# Editing a nanobody against a Bacteroidota redox-active protein

The target, a redox-active protein from unclassified Bacteroidota, poses a mixed chemical problem. A tryptophan, two prolines and several leucines offer nonpolar surface, but they lie among acidic and polar groups that need partners when water is displaced.

Target sequence: MELFVADRVQEYAWKQDLNCAQTTLLVLSEKFKIELNSQIIDGSSGLNGAGQYQAQCGLVEGALIFMGIYLRSQQKEKLEIQNICKSYAQNFESKFGSLSCSRLRPNGFNLTDPPHLCSDLTEQTLLFAIDFISTY

Starting nanobody: QVQLQESGGGLVQAGGSLRLSCAASGSILSRYNTTWYRQAPGKQREWVATMSKFGTIHYASSVEGRFTLSRDNAKNTVYLQMNSLKPEDTAVYYCNLYKYRGDYWGQGTQVTVSS

Modelled complex:
Amino acid sequence: MELFVADRVQEYAWKQDLNCAQTTLLVLSEKFKIELNSQIIDGSSGLNGAGQYQAQCGLVEGALIFMGIYLRSQQKEKLEIQNICKSYAQNFESKFGSLSCSRLRPNGFNLTDPPHLCSDLTEQTLLFAIDFISTY
Amino acid sequence: QVQLQESGGGLVQAGGSLRLSCAASGSILSRYNTTWYRQAPGKQREWVATMSKFGTIHYASSVEGRFTLSRDNAKNTVYLQMNSLKPEDTAVYYCNLYKYRGDYWGQGTQVTVSS
Repeated sequence: MELFVADRVQEYAWKQDLNCAQTTLLVLSEKFKIELNSQIIDGSSGLNGAGQYQAQCGLVEGALIFMGIYLRSQQKEKLEIQNICKSYAQNFESKFGSLSCSRLRPNGFNLTDPPHLCSDLTEQTLLFAIDFISTY
Repeated sequence: QVQLQESGGGLVQAGGSLRLSCAASGSILSRYNTTWYRQAPGKQREWVATMSKFGTIHYASSVEGRFTLSRDNAKNTVYLQMNSLKPEDTAVYYCNLYKYRGDYWGQGTQVTVSS
């Protein structure tokens, strides 16, 4: 699993230059065999801490979007999906310390920073997300 | 604890070349993203070239085509080959190994490009 996640993050983030939310969505779609509409990927283009404003992390946003799609495909109702997503957010915060880019990436987004600083965190959060989602 | 040592800086004429080295104290380059930064007097530190732990490389637009990043895992060393140097490339160059909530910095090596 670690090699799969690392390889796919390398492909989506480094080679295709996709953001953390887009990368998260695409890796999860491969793992759980859910075909995503292209508008989901396009629509997540600004979910990298709200366009690098350092708001909610794209690694959280991408997983929440995916879980909505995945859990609906299993015919779960809206309230159940919301409760699962709440549990995900609580567990994510417990494990990684925050949901926000400002805390997860304490040096922020600077034009002088290289691309893909979050790629290692993306791998760790995807392993966490796969383990969490696999229980449903 | 990882220690990084940059070397290979110096004074060079415009149009010349230098090769910077960043030697790591352990066998770790395949576990971190490696970035060369530079900082000129009175300016912010800026990235120059970055390599993923798998070897995928990106360059800042100001150096693309002139600088080449490479690594030798057996020697635990990353190299920055700098060709066609310009006075604007004058800076202290820093090597950084980055992993989430853990990075390591070298002390820097001075590069001075005279016209």

Numbering runs sequentially along each chain and follows no antibody scheme. All structures and outcomes here are computed, with no experiment behind them.

At the start, the binder's framework meets the target loop from Thr112 to Pro115. CDR1 and CDR2 gather around the target's Trp14, while CDR3 lies against the region around its Asp120.

## Round 1: S52W + R101Y

S52W + R101Y makes the nanobody much less likely to bind, by the model. In the current lead, Ser52 of CDR2 hydrogen-bonds to target Gln10 and touches Trp14, while Arg101 of CDR3 bonds to the target's Phe96 backbone. The variant has no reliable placement. Tryptophan may crowd the serine's site, though either edit could be responsible.

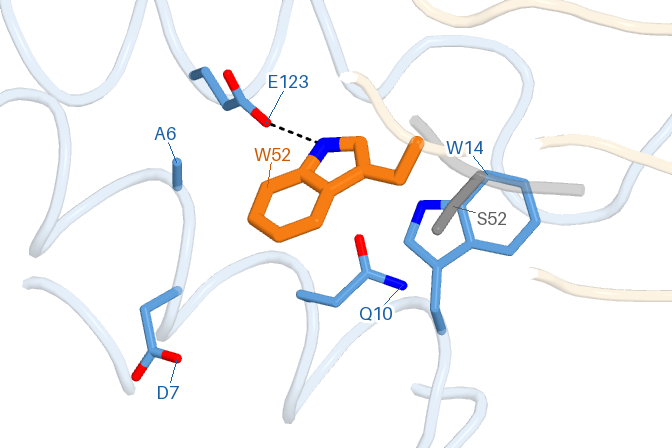
Binder edit S52W, with the old side chain gray, the new one orange, and target residues including Gln10 and Trp14 blue. Each close-up shows one of several predicted models, with close polar atoms joined by dashes; the description keeps to bonds found in a majority of the models.

## Round 2: S52I + F54W

With S52I + F54W, predicted binding becomes far less likely. Both CDR2 positions face target Gln10, and the binder's Phe54 also rests on target Ala6. The model cannot settle on a complex, perhaps because the pair removes a hydroxyl and adds bulk against a helix.

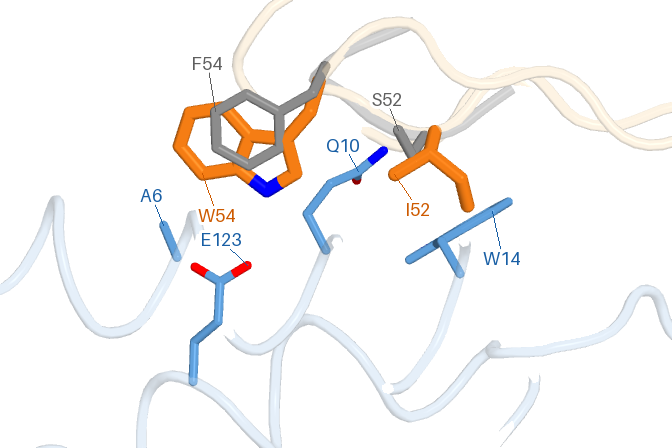
S52I + F54W overlaid on the lead's pose, near target Ala6, Gln10 and Trp14.

## Round 3: T50L + H58N

The model rates T50L + H58N, both in CDR2, less likely to bind. Leu50 keeps threonine's contacts with target Trp14, Pro114 and Pro115. Asn58 still touches Pro115 but loses histidine's packing and backbone hydrogen bond at Trp14, suggesting that it is too short.

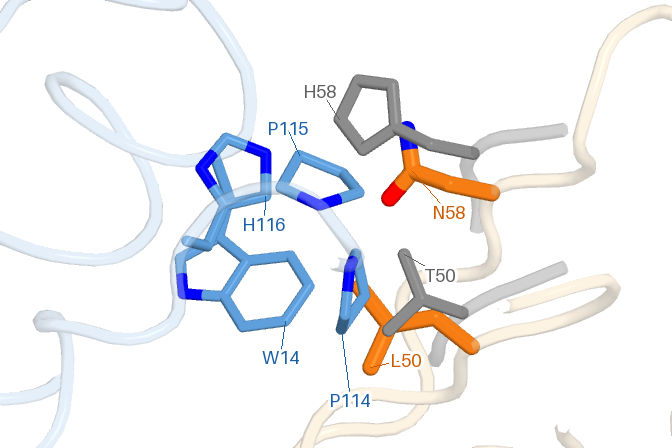
T50L + H58N beside target Trp14, Pro114 and Pro115.

## Round 4: S52E + Y100S

S52E + Y100S sharply lowers the modelled likelihood of binding. The lead's Tyr100, in CDR3, lies against target Leu104, Asp120 and Leu121, and its backbone bonds to Asp120. No dependable structure emerges for the variant. Serine would cover less of that patch, and glutamate may fit poorly in the binder's Ser52 site.

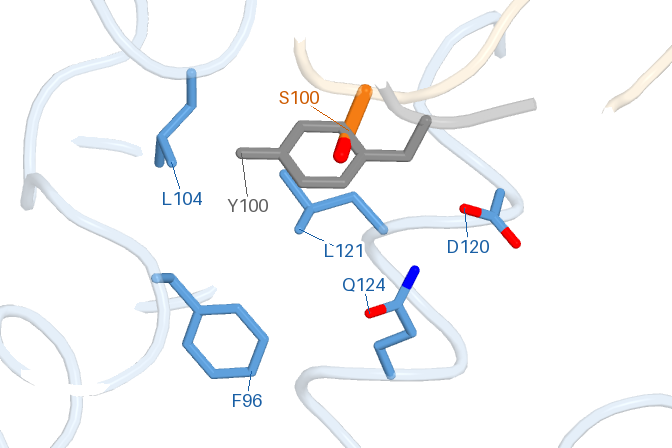
Y100S beside target Leu104, Asp120 and Leu121.

## Round 5: T35W + T56F

After T35W + T56F, the design is less likely to bind, by the model. Thr35 in CDR1 originally touches target Pro114, and Thr56 in CDR2 bonds to target Gln10 while contacting Trp14. Large rings may not fit, but the variant's placement is too uncertain to tell.

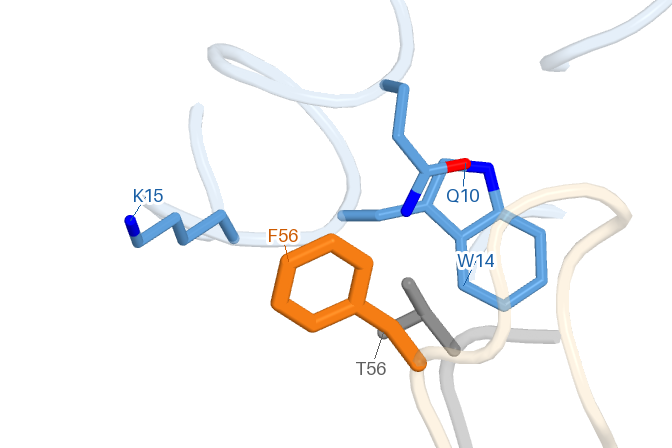
T56F near target Gln10, Trp14 and Lys15.

## Round 6: Y98P + Y100L

Y98P + Y100L is predicted to be much less likely to bind. The two CDR3 tyrosines cover target leucines, Tyr98 meeting Leu117 and Tyr100 meeting Leu104 and Leu121. No convincing complex forms in the model, possibly because both rings are gone and proline restricts the loop.

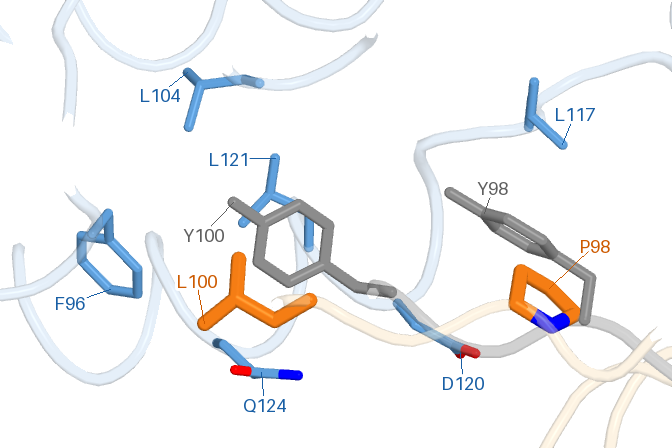
Y98P + Y100L with target Leu104, Leu117 and Leu121.

## Round 7: T35L + Y100F

For T35L + Y100F, the computed chance of binding falls steeply. The new contacts cannot be trusted. Phenylalanine removes only the hydroxyl of binder Tyr100, so that group may matter, or the binder's Leu35 may crowd target Pro114.

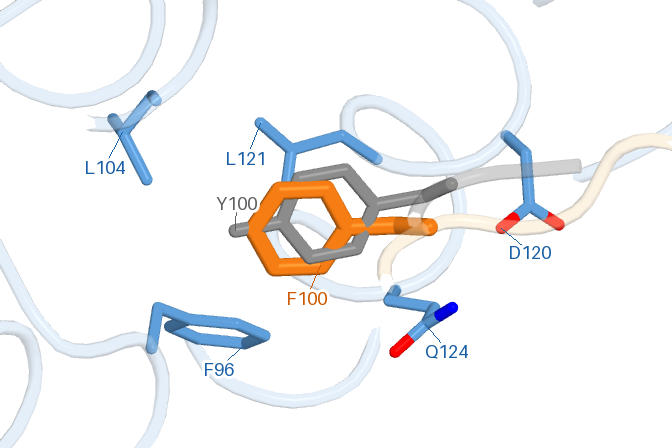
Y100F facing target Leu104, Asp120 and Leu121.

## Round 8: Y98W + K99Y

Y98W + K99Y leaves the design about as likely to bind, by the model. In CDR3, Trp98 keeps target Leu117 and also reaches Trp14, while position 99 only grazes target Asp120, before and after.

The binder's Asn33 switches its hydrogen bond from target Ser119 to Asp120, its Lys53 gains a salt bridge to Asp120, and its Tyr100 reaches target Gln124. The added contacts bring no clear benefit, so the starting design remains the current lead.

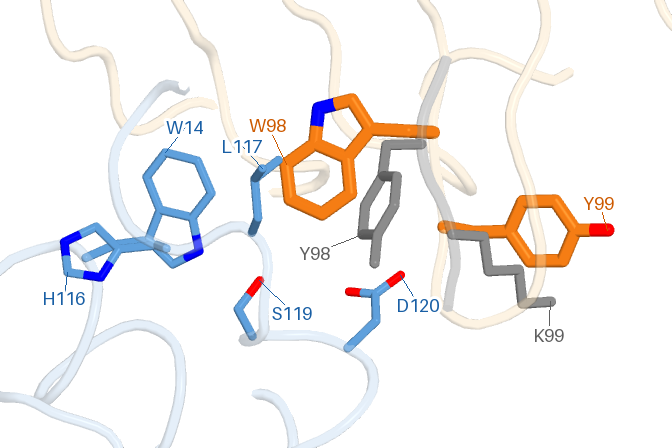
Y98W + K99Y near target Trp14, Leu117 and Asp120.

## Round 9: T35N + Y100A

The model finds T35N + Y100A far less likely to bind. It offers no firm arrangement of the chains. Alanine would leave the target leucines under Tyr100 largely uncovered, and asparagine may be too polar a neighbour for target Pro114.

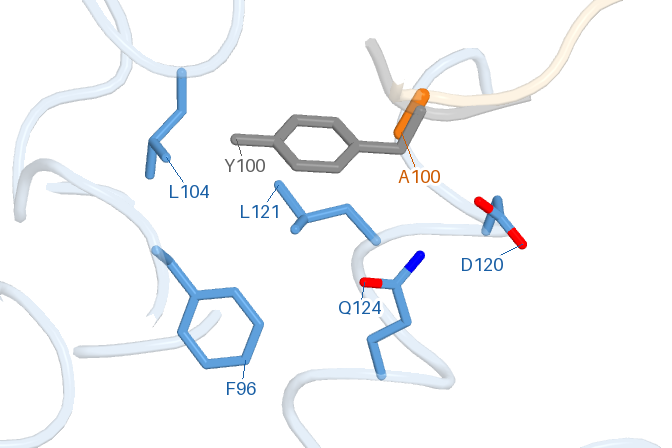
Y100A opposite target Leu104, Asp120 and Leu121.

## Round 10: T35H + H58Y

T35H + H58Y makes predicted binding much less likely. In the lead, these binder positions meet target Pro114 and Pro115 respectively, and His58 bonds to the target's Trp14 backbone. The variant's geometry is unresolved, so crowding at the prolines is only one possibility.

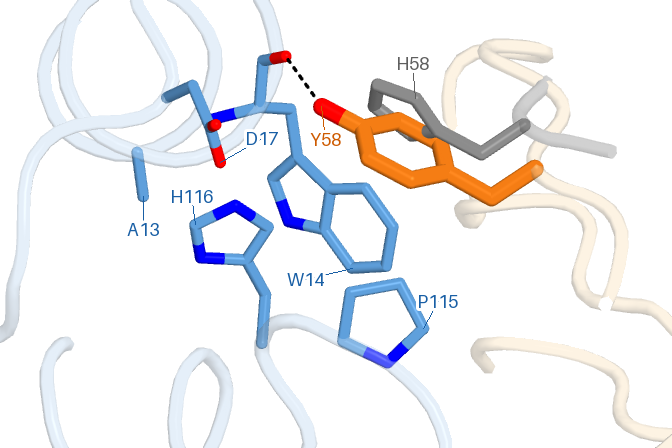
H58Y near target Trp14, Pro115 and His116.

## Round 11: S52G + Y100L

With S52G + Y100L, the nanobody is far less likely to bind, by the model. It has no well-defined position on the target. Glycine gives up serine's hydrogen bond to target Gln10, and leucine replaces the ring beside target Leu104. If position 52 contributes here, excess bulk cannot be the reason.

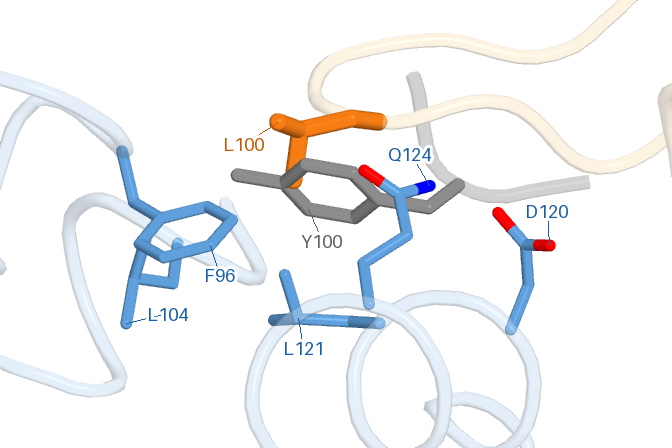
Y100L beside target Leu104, Asp120 and Leu121.

## Round 12: K53N + K99H

K53N + K99H brings a large drop in the predicted likelihood of binding. Lys53 in CDR2 forms a salt bridge with target Glu123, whereas the binder's Lys99 hardly meets the target. Losing that charge pair is a plausible cause, though there is no reliable structure to check.

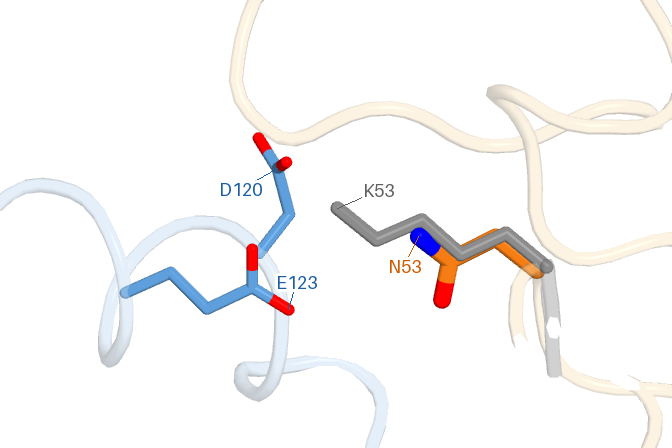
K53N overlaid on the lead's pose, near target Asp120 and Glu123.

## Round 13: K99P + Y100R

By the model, K99P + Y100R is much less likely to bind. Its placement is uncertain. Arginine would bring charge to the target leucines that tyrosine covers, and proline could distort the CDR3 backbone that bonds to target Asp120.

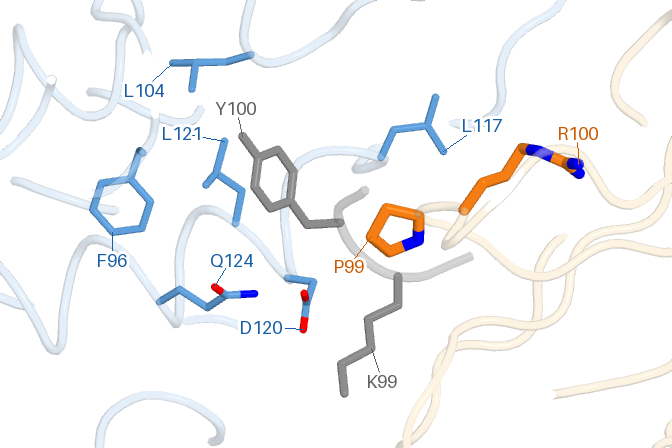
K99P + Y100R overlaid on the lead's pose, near target Leu104, Asp120 and Leu121.

## Round 14: F54G + T56I

F54G + T56I is more likely to bind, by the model, and becomes the current lead. Gly54 trades phenylalanine's packing on target Ala6 and Gln10 for a backbone hydrogen bond to Gln10. Ile56 loses threonine's bond to Gln10 but lies across target Gln10, Trp14 and Lys15. Elsewhere, framework Arg45 loses its backbone bond to target Thr112.

Glycine may let CDR2 satisfy the glutamine while isoleucine supplies nonpolar cover, but neither edit is tested alone.

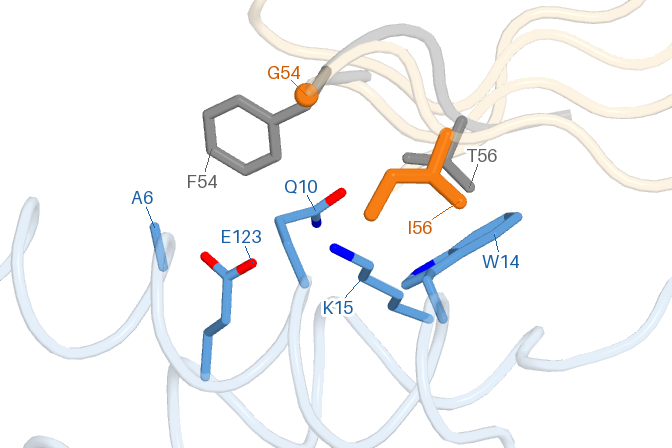
F54G + T56I with target Ala6, Gln10, Trp14 and Lys15.

## Round 15: I56L + Y100L

Applied to the new lead, I56L + Y100L makes binding less likely in the model. Leu56 touches the same target residues as isoleucine. Leu100 retains the contacts with target Asp120 and Leu121 but lacks the hydrogen bond that Tyr100 makes to the target's Leu104 backbone in this lead. That loss may explain the result, although shape at binder position 56 could also matter.

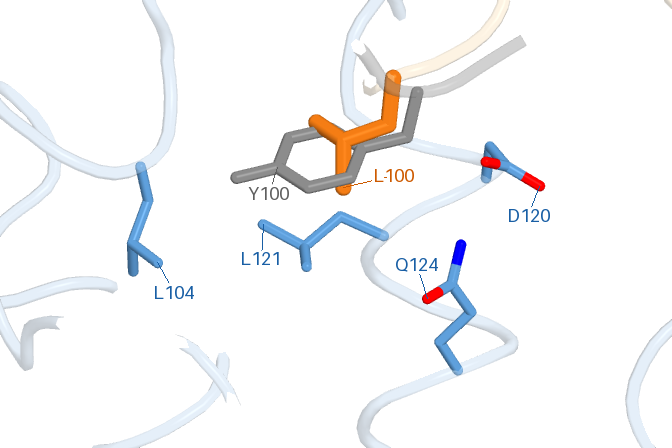
Y100L near target Leu104, Asp120, Leu121 and Gln124.

## Round 16: G54L + H58R

G54L + H58R leaves the predicted chance of binding essentially unchanged, and the lead stays. Leu54 exchanges the backbone bond to target Gln10 for packing on Ala6 and Gln10. Arg58 preserves histidine's contacts with target Trp14 and Pro115, including the hydrogen bond, and binder Tyr100 gains packing on target Leu104. The edits may be individually neutral or may offset each other.

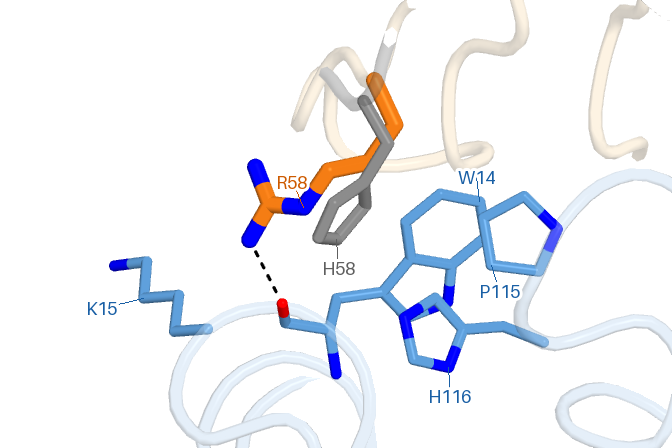
H58R beside target Trp14, Lys15 and Pro115.

## Round 17: N33D + H58K

With N33D + H58K, the design is more likely to bind, by the model, and both edits are kept. Asp33 in CDR1 touches target Trp14 and bonds to Ser119, just as asparagine does. Lys58 keeps the bond to the target's Trp14 backbone and the packing on Trp14 and Pro115. These unchanged contacts do not explain the gain; the altered charges may contribute.

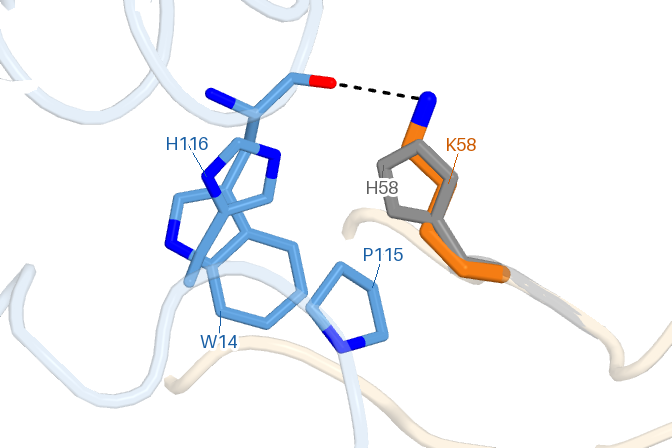
H58K beside target Trp14, Pro115 and His116.

## What this target wants from a binder

The best design carries N33D + F54G + T56I + H58K. By the model, it is far more likely to bind than the start, although confidence in its interface is moderate.

Final sequence: QVQLQESGGGLVQAGGSLRLSCAASGSILSRYDTTWYRQAPGKQREWVATMSKGGIIKYASSVEGRFTLSRDNAKNTVYLQMNSLKPEDTAVYYCNLYKYRGDYWGQGTQVTVSS

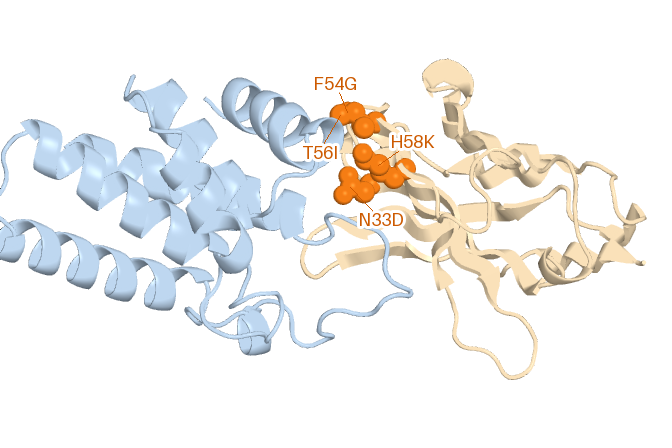
The final complex, with the target pale blue, the binder pale orange and the changed side chains as orange spheres.

The predictions favor surrounding target Trp14 with the binder's Asp33, Thr50, Ser52, Ile56 and Lys58. Position 58 seems to suit a donor that reaches the target backbone, as histidine, arginine and lysine do. Glycine at 54 and isoleucine at 56 are favored as a pair beside target Gln10.

The binder's Trp47, helped by Thr35, Tyr37 and Glu46, holds the target's proline-containing loop. Its Lys53 supplies a positive charge for target Glu123, its Tyr98 covers target Leu117, and its Tyr100 offers both a ring and hydrogen bonds around target Leu104, Asp120 and Leu121.

The predictions disfavor enlarging binder Thr35, replacing Ser52 or Tyr100, removing the charge of Lys53, and putting proline at 98 or 99. All these warnings come from paired edits, so each remains an inference about the individual position.